User: The target is a PKD domain-containing protein from Methanosarcina.

Target sequence: TVNAAPVKPVASFSASPTSGNAPLKVTFTDKSTNSPTSWKWTFGDGKTSTLKNPAYTYSKAGKYTVSLTVKNTAGTSTKTIKNYITVNAAPVKPVASFSASPTSGKAPLKVQFTDKSAGLPTSWKWSFGDGTYSTAKSPAHTYSKAGKYTVSLTVKNAKGSSTKTISGYITVSKK

Starting binder sequence: SERERNDDDGGGGGASRLRDMMIEMTLSMLRMLGAMVLAVRASDSLSEEEKQEIISSLYSMQSPLVEFVEALQSQ

Predicted starting complex, target first:
Amino acid sequence: TVNAAPVKPVASFSASPTSGNAPLKVTFTDKSTNSPTSWKWTFGDGKTSTLKNPAYTYSKAGKYTVSLTVKNTAGTSTKTIKNYITVNAAPVKPVASFSASPTSGKAPLKVQFTDKSAGLPTSWKWSFGDGTYSTAKSPAHTYSKAGKYTVSLTVKNAKGSSTKTISGYITVSKK
Amino acid sequence: SERERNDDDGGGGGASRLRDMMIEMTLSMLRMLGAMVLAVRASDSLSEEEKQEIISSLYSMQSPLVEFVEALQSQ
């Protein structure tokens, strides 16, 4: 009707998704009634927005309380949903680390390599510096020729990869 | 016979040793936290929701340690 008295708004909203791993992008949708003319969101991490339908990315794990305050000429209304968004920490990428024993001796030299990587790797690739490789977690390797060998380990998981290289790590002398 | 193994860390011998010790300690902490993740995954007594909450907390503890060790390694 043309002359209806104004009524204050009634705050209402939804979000999608409401849970997932960090970083989590969430789309908030205004569902308020009675014709709001302004919006104020609080996302529960100290950040805010004045957009009607904001997209917001939570970068840290936590449970976040979300509020929406809406206004029109007749008044204001606030809705708060406690612990509405659950953001889980993502797995960490691995950090390559290894040791070897012995690190020197006469050819042929059998060396035991030990994986000391962190971050729950799911795959390993060793470069022994003599043109050979292994995908074992903790391989034994025999160096047939004298030389100084640079050794690398690359480890991977679903989050990423890490490589450690030790230059001249194994010293093999003549028989 | 003498082998060519050079500790040519010209300006930072003591700092390099401390850095190496901090790296090794941090990697040990990260490995222990990873072992806890595996133990939680293998539990028969926890619900899937409980597992997810605990694992999320363990990953949150690991994340800054990964950043710390990577910063030390890049020096």

Advisor: All the structures and changes in binding discussed here are computed predictions, not measurements.

User: What does Q62Y do to the starting binder?

Advisor: It is predicted to destabilize the complex severely. Q62, in the binder's second helix, rests against the target's V92. With tyrosine there, the binder cannot be placed reliably on the target, so there are no new contacts to interpret. A bulky, rigid ring may not fit where the flexible glutamine does. The starting design remains the parent sequence.

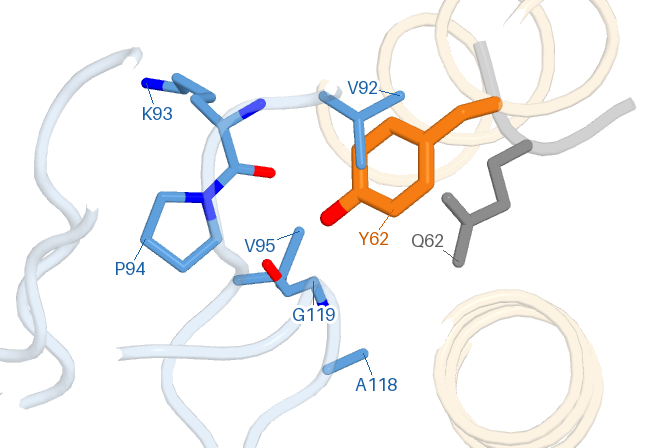
Q62Y laid onto the earlier pose near target V92, K93 and V95, with the old side chain gray, the new one orange and target residues blue. Only one of the repeated predictions is pictured each time, with dashes for its possible hydrogen bonds; the text goes by what most predictions agree on, which may be fewer bonds.

User: What about N6E?

Advisor: Predicted binding is essentially unchanged. Position 6 lies in the binder's N-terminal loop, where neither asparagine nor glutamate keeps hold of the target, so the added charge has no steady partner. The edit is not kept.

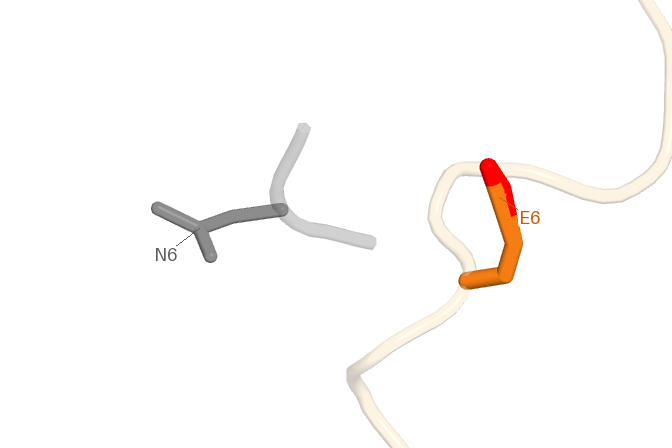
N6E, with the old binder laid onto the new pose and no target residue close enough to draw.

User: How does R3N/E4V/Q52K fare?

Advisor: This mutant is expected to bind about as well as the parent sequence, which stays. Binder positions 3 and 4 have no lasting target contact before or after. In the second helix, Q52 lies against the target's N88, whereas K52 only grazes it, suggesting that this contact contributes little.

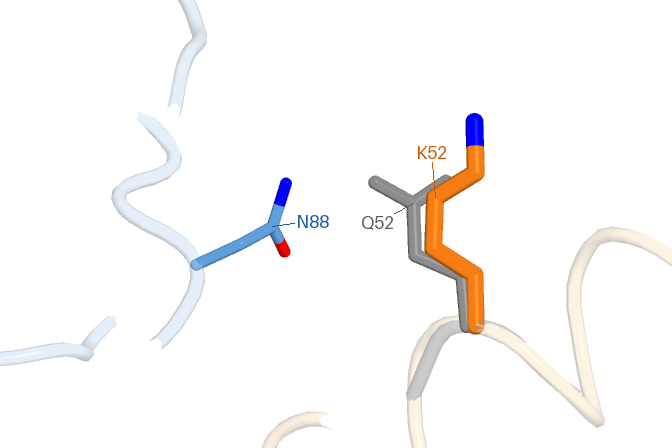
The Q52K edit beside target N88.

User: And L30F/S60W/Q73T?

Advisor: Together they are predicted to weaken binding, and none is kept. L30, in the binder's first helix, touches the target's A118, and the larger F30 also reaches V92, V95 and G119. W60 only skims target A61 and A89, as serine does, and T73 gives up glutamine's faint contact with target V95 and A96.

The binder also shifts, and its V69 loses contact with target V95. The phenylalanine may be levering the helices out of position, though no single edit can be blamed. More contact at one residue need not make a better interface.

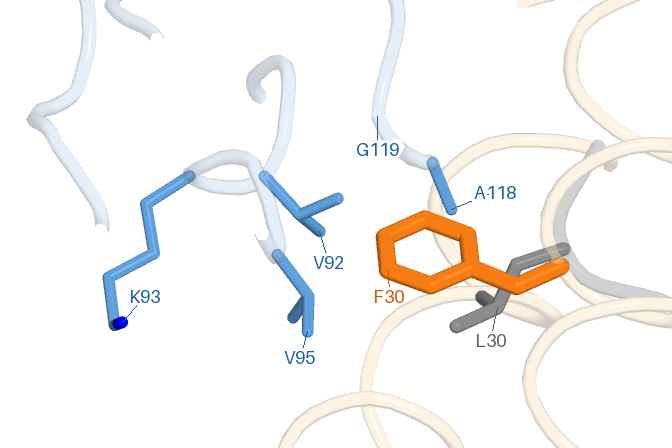
The L30F edit among target V92, V95, A118 and G119.

User: What happens with G34D?

Advisor: The mutant is predicted to bind more tightly, and it becomes the parent sequence. G34, in the first helix, has no side chain and scarcely reaches the target's L120. D34 fits against the target loop at A118, G119 and L120 and forms a hydrogen bond to the G119 backbone. Elsewhere, binder E53 gains a salt bridge with target K63.

A short polar side chain plausibly suits this loop because it can fill the gap while pairing with exposed backbone. Replacing glycine may also steady the helix.

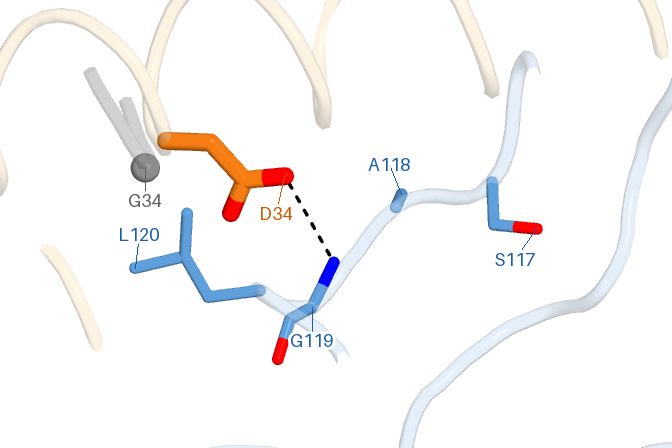
G34D beside target S117, A118, G119 and L120.

User: What is the effect of E2F?

Advisor: No real change in binding is predicted. Neither glutamate nor phenylalanine at this position in the binder's loop settles on the target, and a hydrophobic ring offers little without a surface to cover. The parent sequence stays.

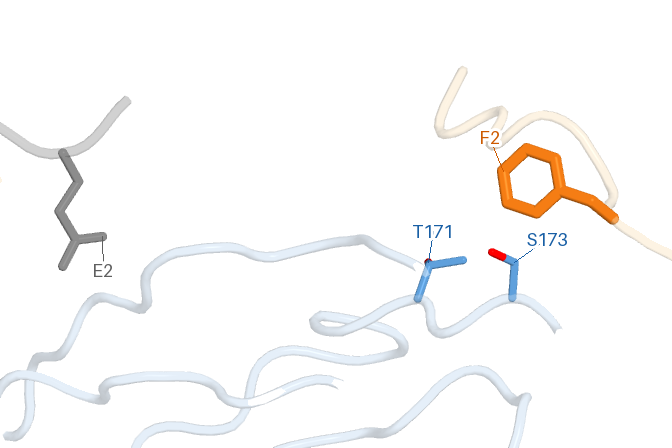
E2F, with the old binder laid onto the new pose and target T171 and S173 drawn.

User: How about L30Q?

Advisor: This edit is expected to hurt badly, and it is dropped. Q30 still touches the target's A118, as leucine does, and binder Q52 even gains a hydrogen bond to target N88, so the contacts alone do not explain the loss. The likely cause is chemical: a polar amide replaces a hydrocarbon against a nonpolar surface, giving up water without an evident hydrogen-bond partner.

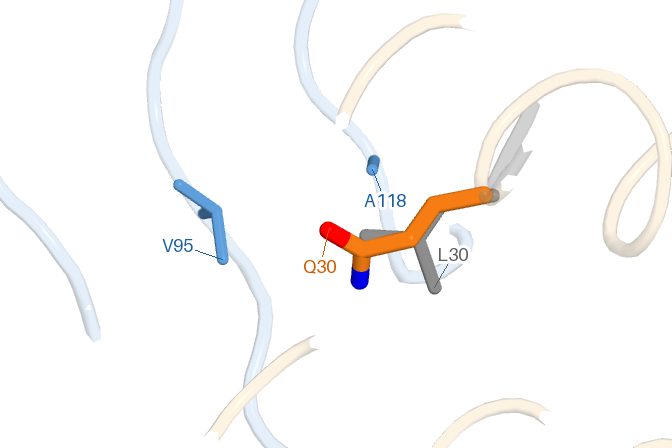
L30Q near target V95 and A118.

User: What does R31N/D34E/E53G do?

Advisor: A large destabilization of the complex is predicted, so the parent sequence stays. In that sequence, R31 lies against target K116 and A118, D34 bonds to the target's G119 backbone, and E53 pairs with target K63. The mutant has no trustworthy position on the target.

Asparagine may be too short to replace arginine, and glutamate too long for the aspartate's niche, while glycine removes a charge and can loosen the second helix. Their effects cannot be separated here.

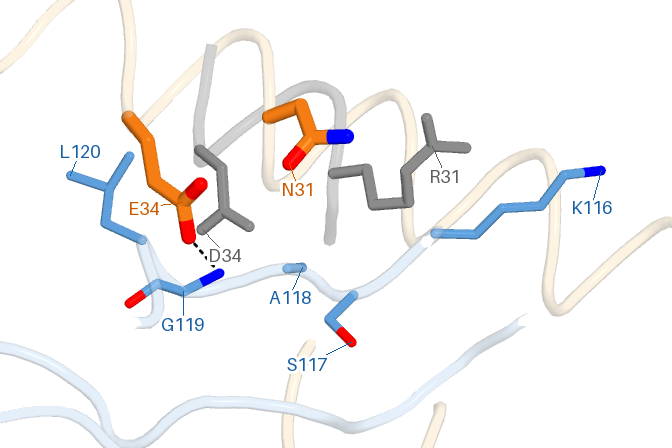
D34E and R31N beside the target loop from K116 to L120.

User: What about R3N by itself?

Advisor: It is expected neither to help nor to hurt, and it is not kept. Binder position 3 still makes no steady contact. Elsewhere, the binder's E49 forms a salt bridge with target K63, and E53 lies against the same lysine, with no apparent benefit.

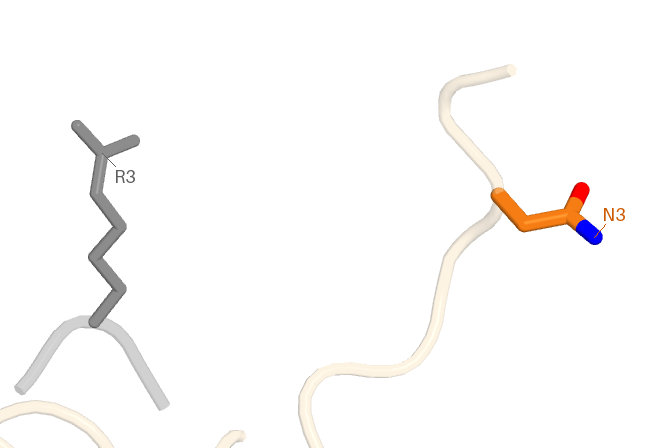
R3N, with the old binder laid onto the new pose and no target residue within drawing range.

User: And E4D/D34G/Q62M?

Advisor: Predicted binding stays about level, and the parent sequence is retained. Binder position 4 has no stable contact either way. G34 loses the hydrogen bond to target G119 and only brushes L120, while M62 preserves glutamine's contact with target V92.

Since G34D is predicted to help on its own, reversing it might be expected to cost something. The flexible, nonpolar methionine may compensate against the valine, but it is not tested alone, and the aspartate's advantage may depend on its context.

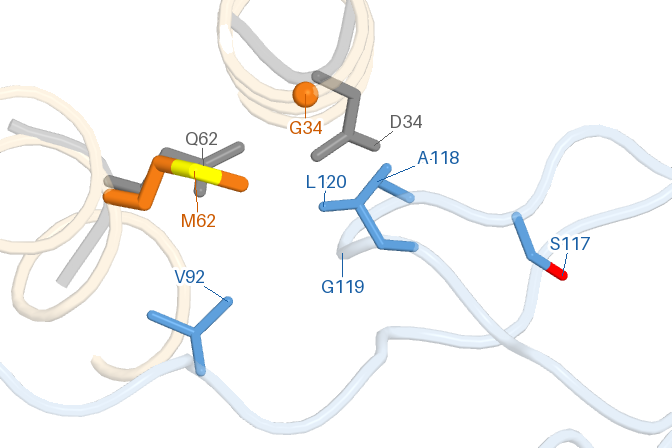
D34G and Q62M, with target V92 and the S117 to L120 loop.

User: What does E4V do alone?

Advisor: The complex is predicted to be about as stable as before. Valine removes a negative charge from the binder's loop, but like glutamate it finds no lasting partner on the target. The parent sequence is unchanged.

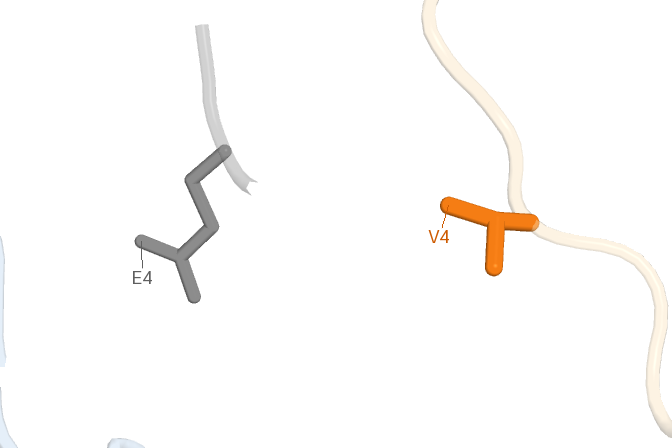
E4V, with the old binder laid onto the new pose and no target residue near enough to show.

User: And Q52K alone?

Advisor: It makes no appreciable difference to predicted binding and is set aside. Lysine again makes only glancing contact with the target's N88, which supports the idea that glutamine's closer fit is dispensable.

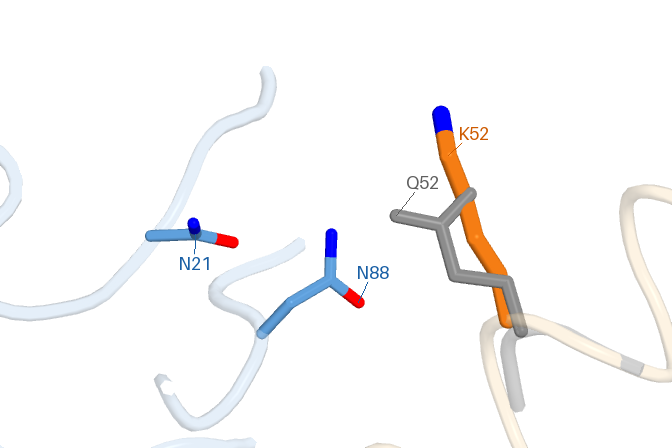
Q52K near target N21 and N88.

User: How does E4V/V37I/Q73R fare?

Advisor: This combination is predicted to stabilize the complex, and all three edits join G34D in the parent sequence. V4 makes no steady contact and is neutral alone, so the gain probably comes from one or both of the others.

In the first helix, I37 keeps valine's contact with target L120 and offers a little more hydrocarbon. Near the end of the second helix, Q73 hardly reaches target V95, whereas R73 forms a hydrogen bond to the target's A96 backbone and lies along K164. That brings two positive charges close together, but the bond and the contact between long side chains may offset the repulsion. Binder L27 also gains contact with target S97.

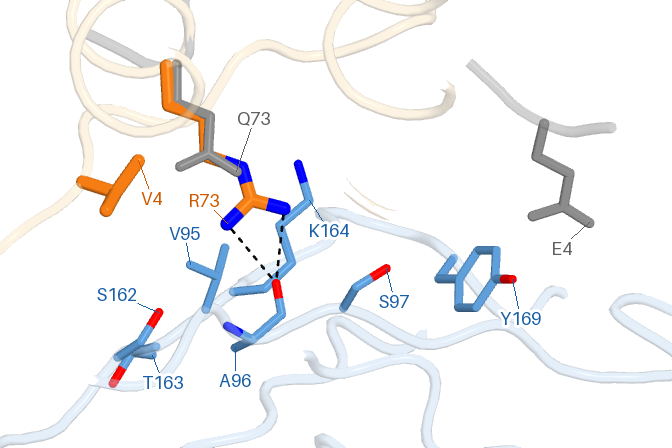
Q73R and E4V, with target residues including V95, A96, S97 and K164.

User: What happens with R3N/S16A/S60E?

Advisor: The mutant is predicted to bind much like the parent sequence, so it is not adopted. Binder positions 3 and 16 stay out of steady contact. E60 sits more fully against target A61 and A89 than serine does, but alanines offer a carboxylate no complementary charge, which may be why the extra contact brings no evident gain.

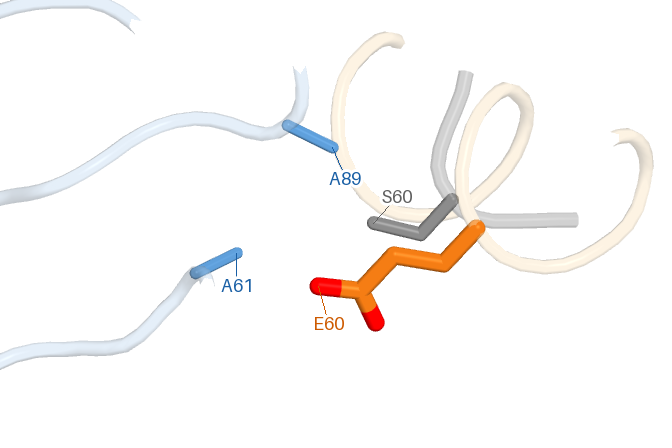
The S60E edit beside target A61 and A89.

User: What about Q52S?

Advisor: Little change in binding is expected, and the parent sequence stays. The short serine only just reaches the target's N88. With lysine and serine both tolerated, binder position 52 appears undemanding.

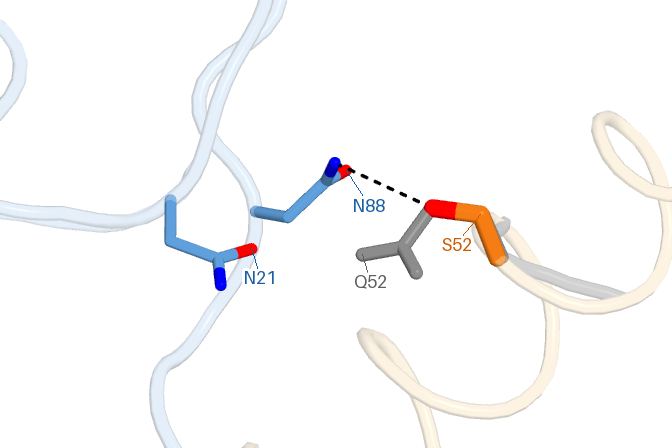
Q52S near target N21 and N88.

User: And E53D?

Advisor: Its predicted effect on binding is negligible, and it is not kept. In the current parent sequence, E53 has only a faint contact with target K63, while D53 forms a salt bridge with it. Such a pair, if exposed to water, may gain little over leaving both charges solvated.

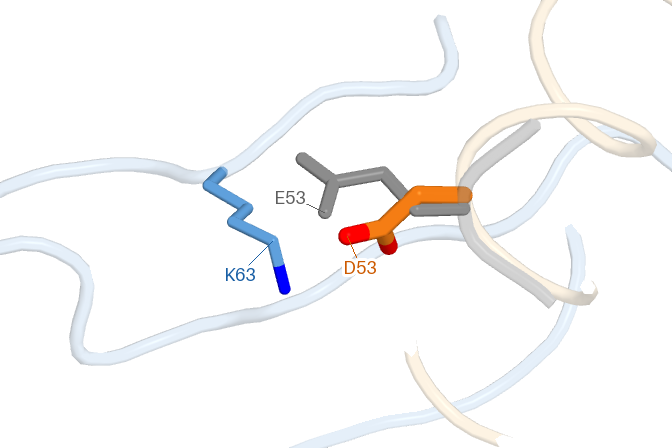
E53D beside target K63.

User: What does R31F/L38M/S56Q do?

Advisor: It is predicted to bind far more weakly, and the parent sequence stands. R31 forms a hydrogen bond to the target's K116 backbone, despite the nearby like charge, and lies against K116 and A118. F31 cannot make that bond and only skims S117 and A118. M38 keeps leucine's contact with target L120.

In the second helix, S56 touches target N88 and bonds to the A89 backbone, whereas the longer Q56 merely brushes A61 and A89. The binder also loses L27's contact with target S97 and Q52's with N88. Losing the backbone bonds is a plausible cause, though no edit is isolated.

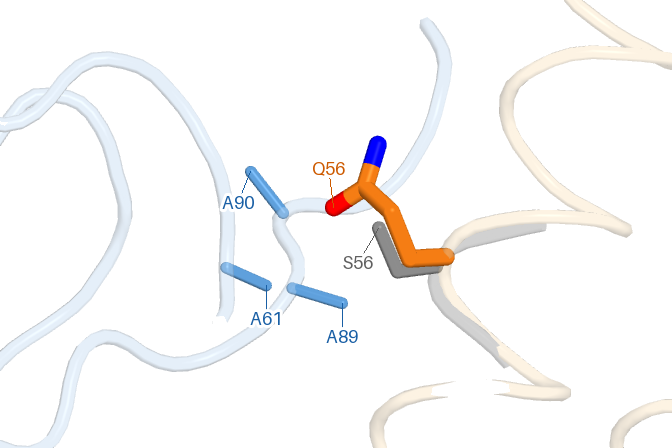
S56Q near target A61, A89 and A90, with the old binder laid onto the new pose.

User: Which design is best overall, and what does this target want?

Advisor: The best carries E4V/G34D/V37I/Q73R. It is predicted to bind far more tightly than the starting design, with a confidently modelled interface.

Final binder sequence: SERVRNDDDGGGGGASRLRDMMIEMTLSMLRMLDAMILAVRASDSLSEEEKQEIISSLYSMQSPLVEFVEALRSQ

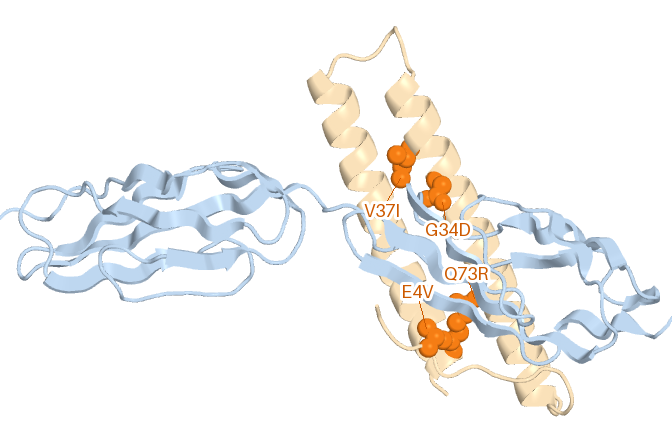
The whole final complex, with the target pale blue, the binder pale orange and side chains that differ from the start as orange spheres.

The predictions favor nonpolar side chains over the target's hydrophobic loop residues. Binder L27, V66 and V69 cover target V95, L30 meets A118, and I37 and L38 meet L120. Leucine is the best residue tried at 30, while position 62 accommodates flexible glutamine or methionine against target V92. Binder Y59 lies along target A89 to P91 and E70 pairs with target K93, though these two, like L27, V66 and V69, are never varied.

The predictions also favor polar side chains that reach the target's backbone: R31 to K116, D34 to G119, S56 to A89 and R73 to A96. Only D34 has support from a single edit, and even it can be lost without cost in one combination.

They argue against glutamine at binder position 30, tyrosine at 62, and the combinations that put a ring at 30 or replace R31 along with D34 or S56. Edits to the N-terminal loop or position 52, and extra salt bridges to target K63, are predicted to offer little.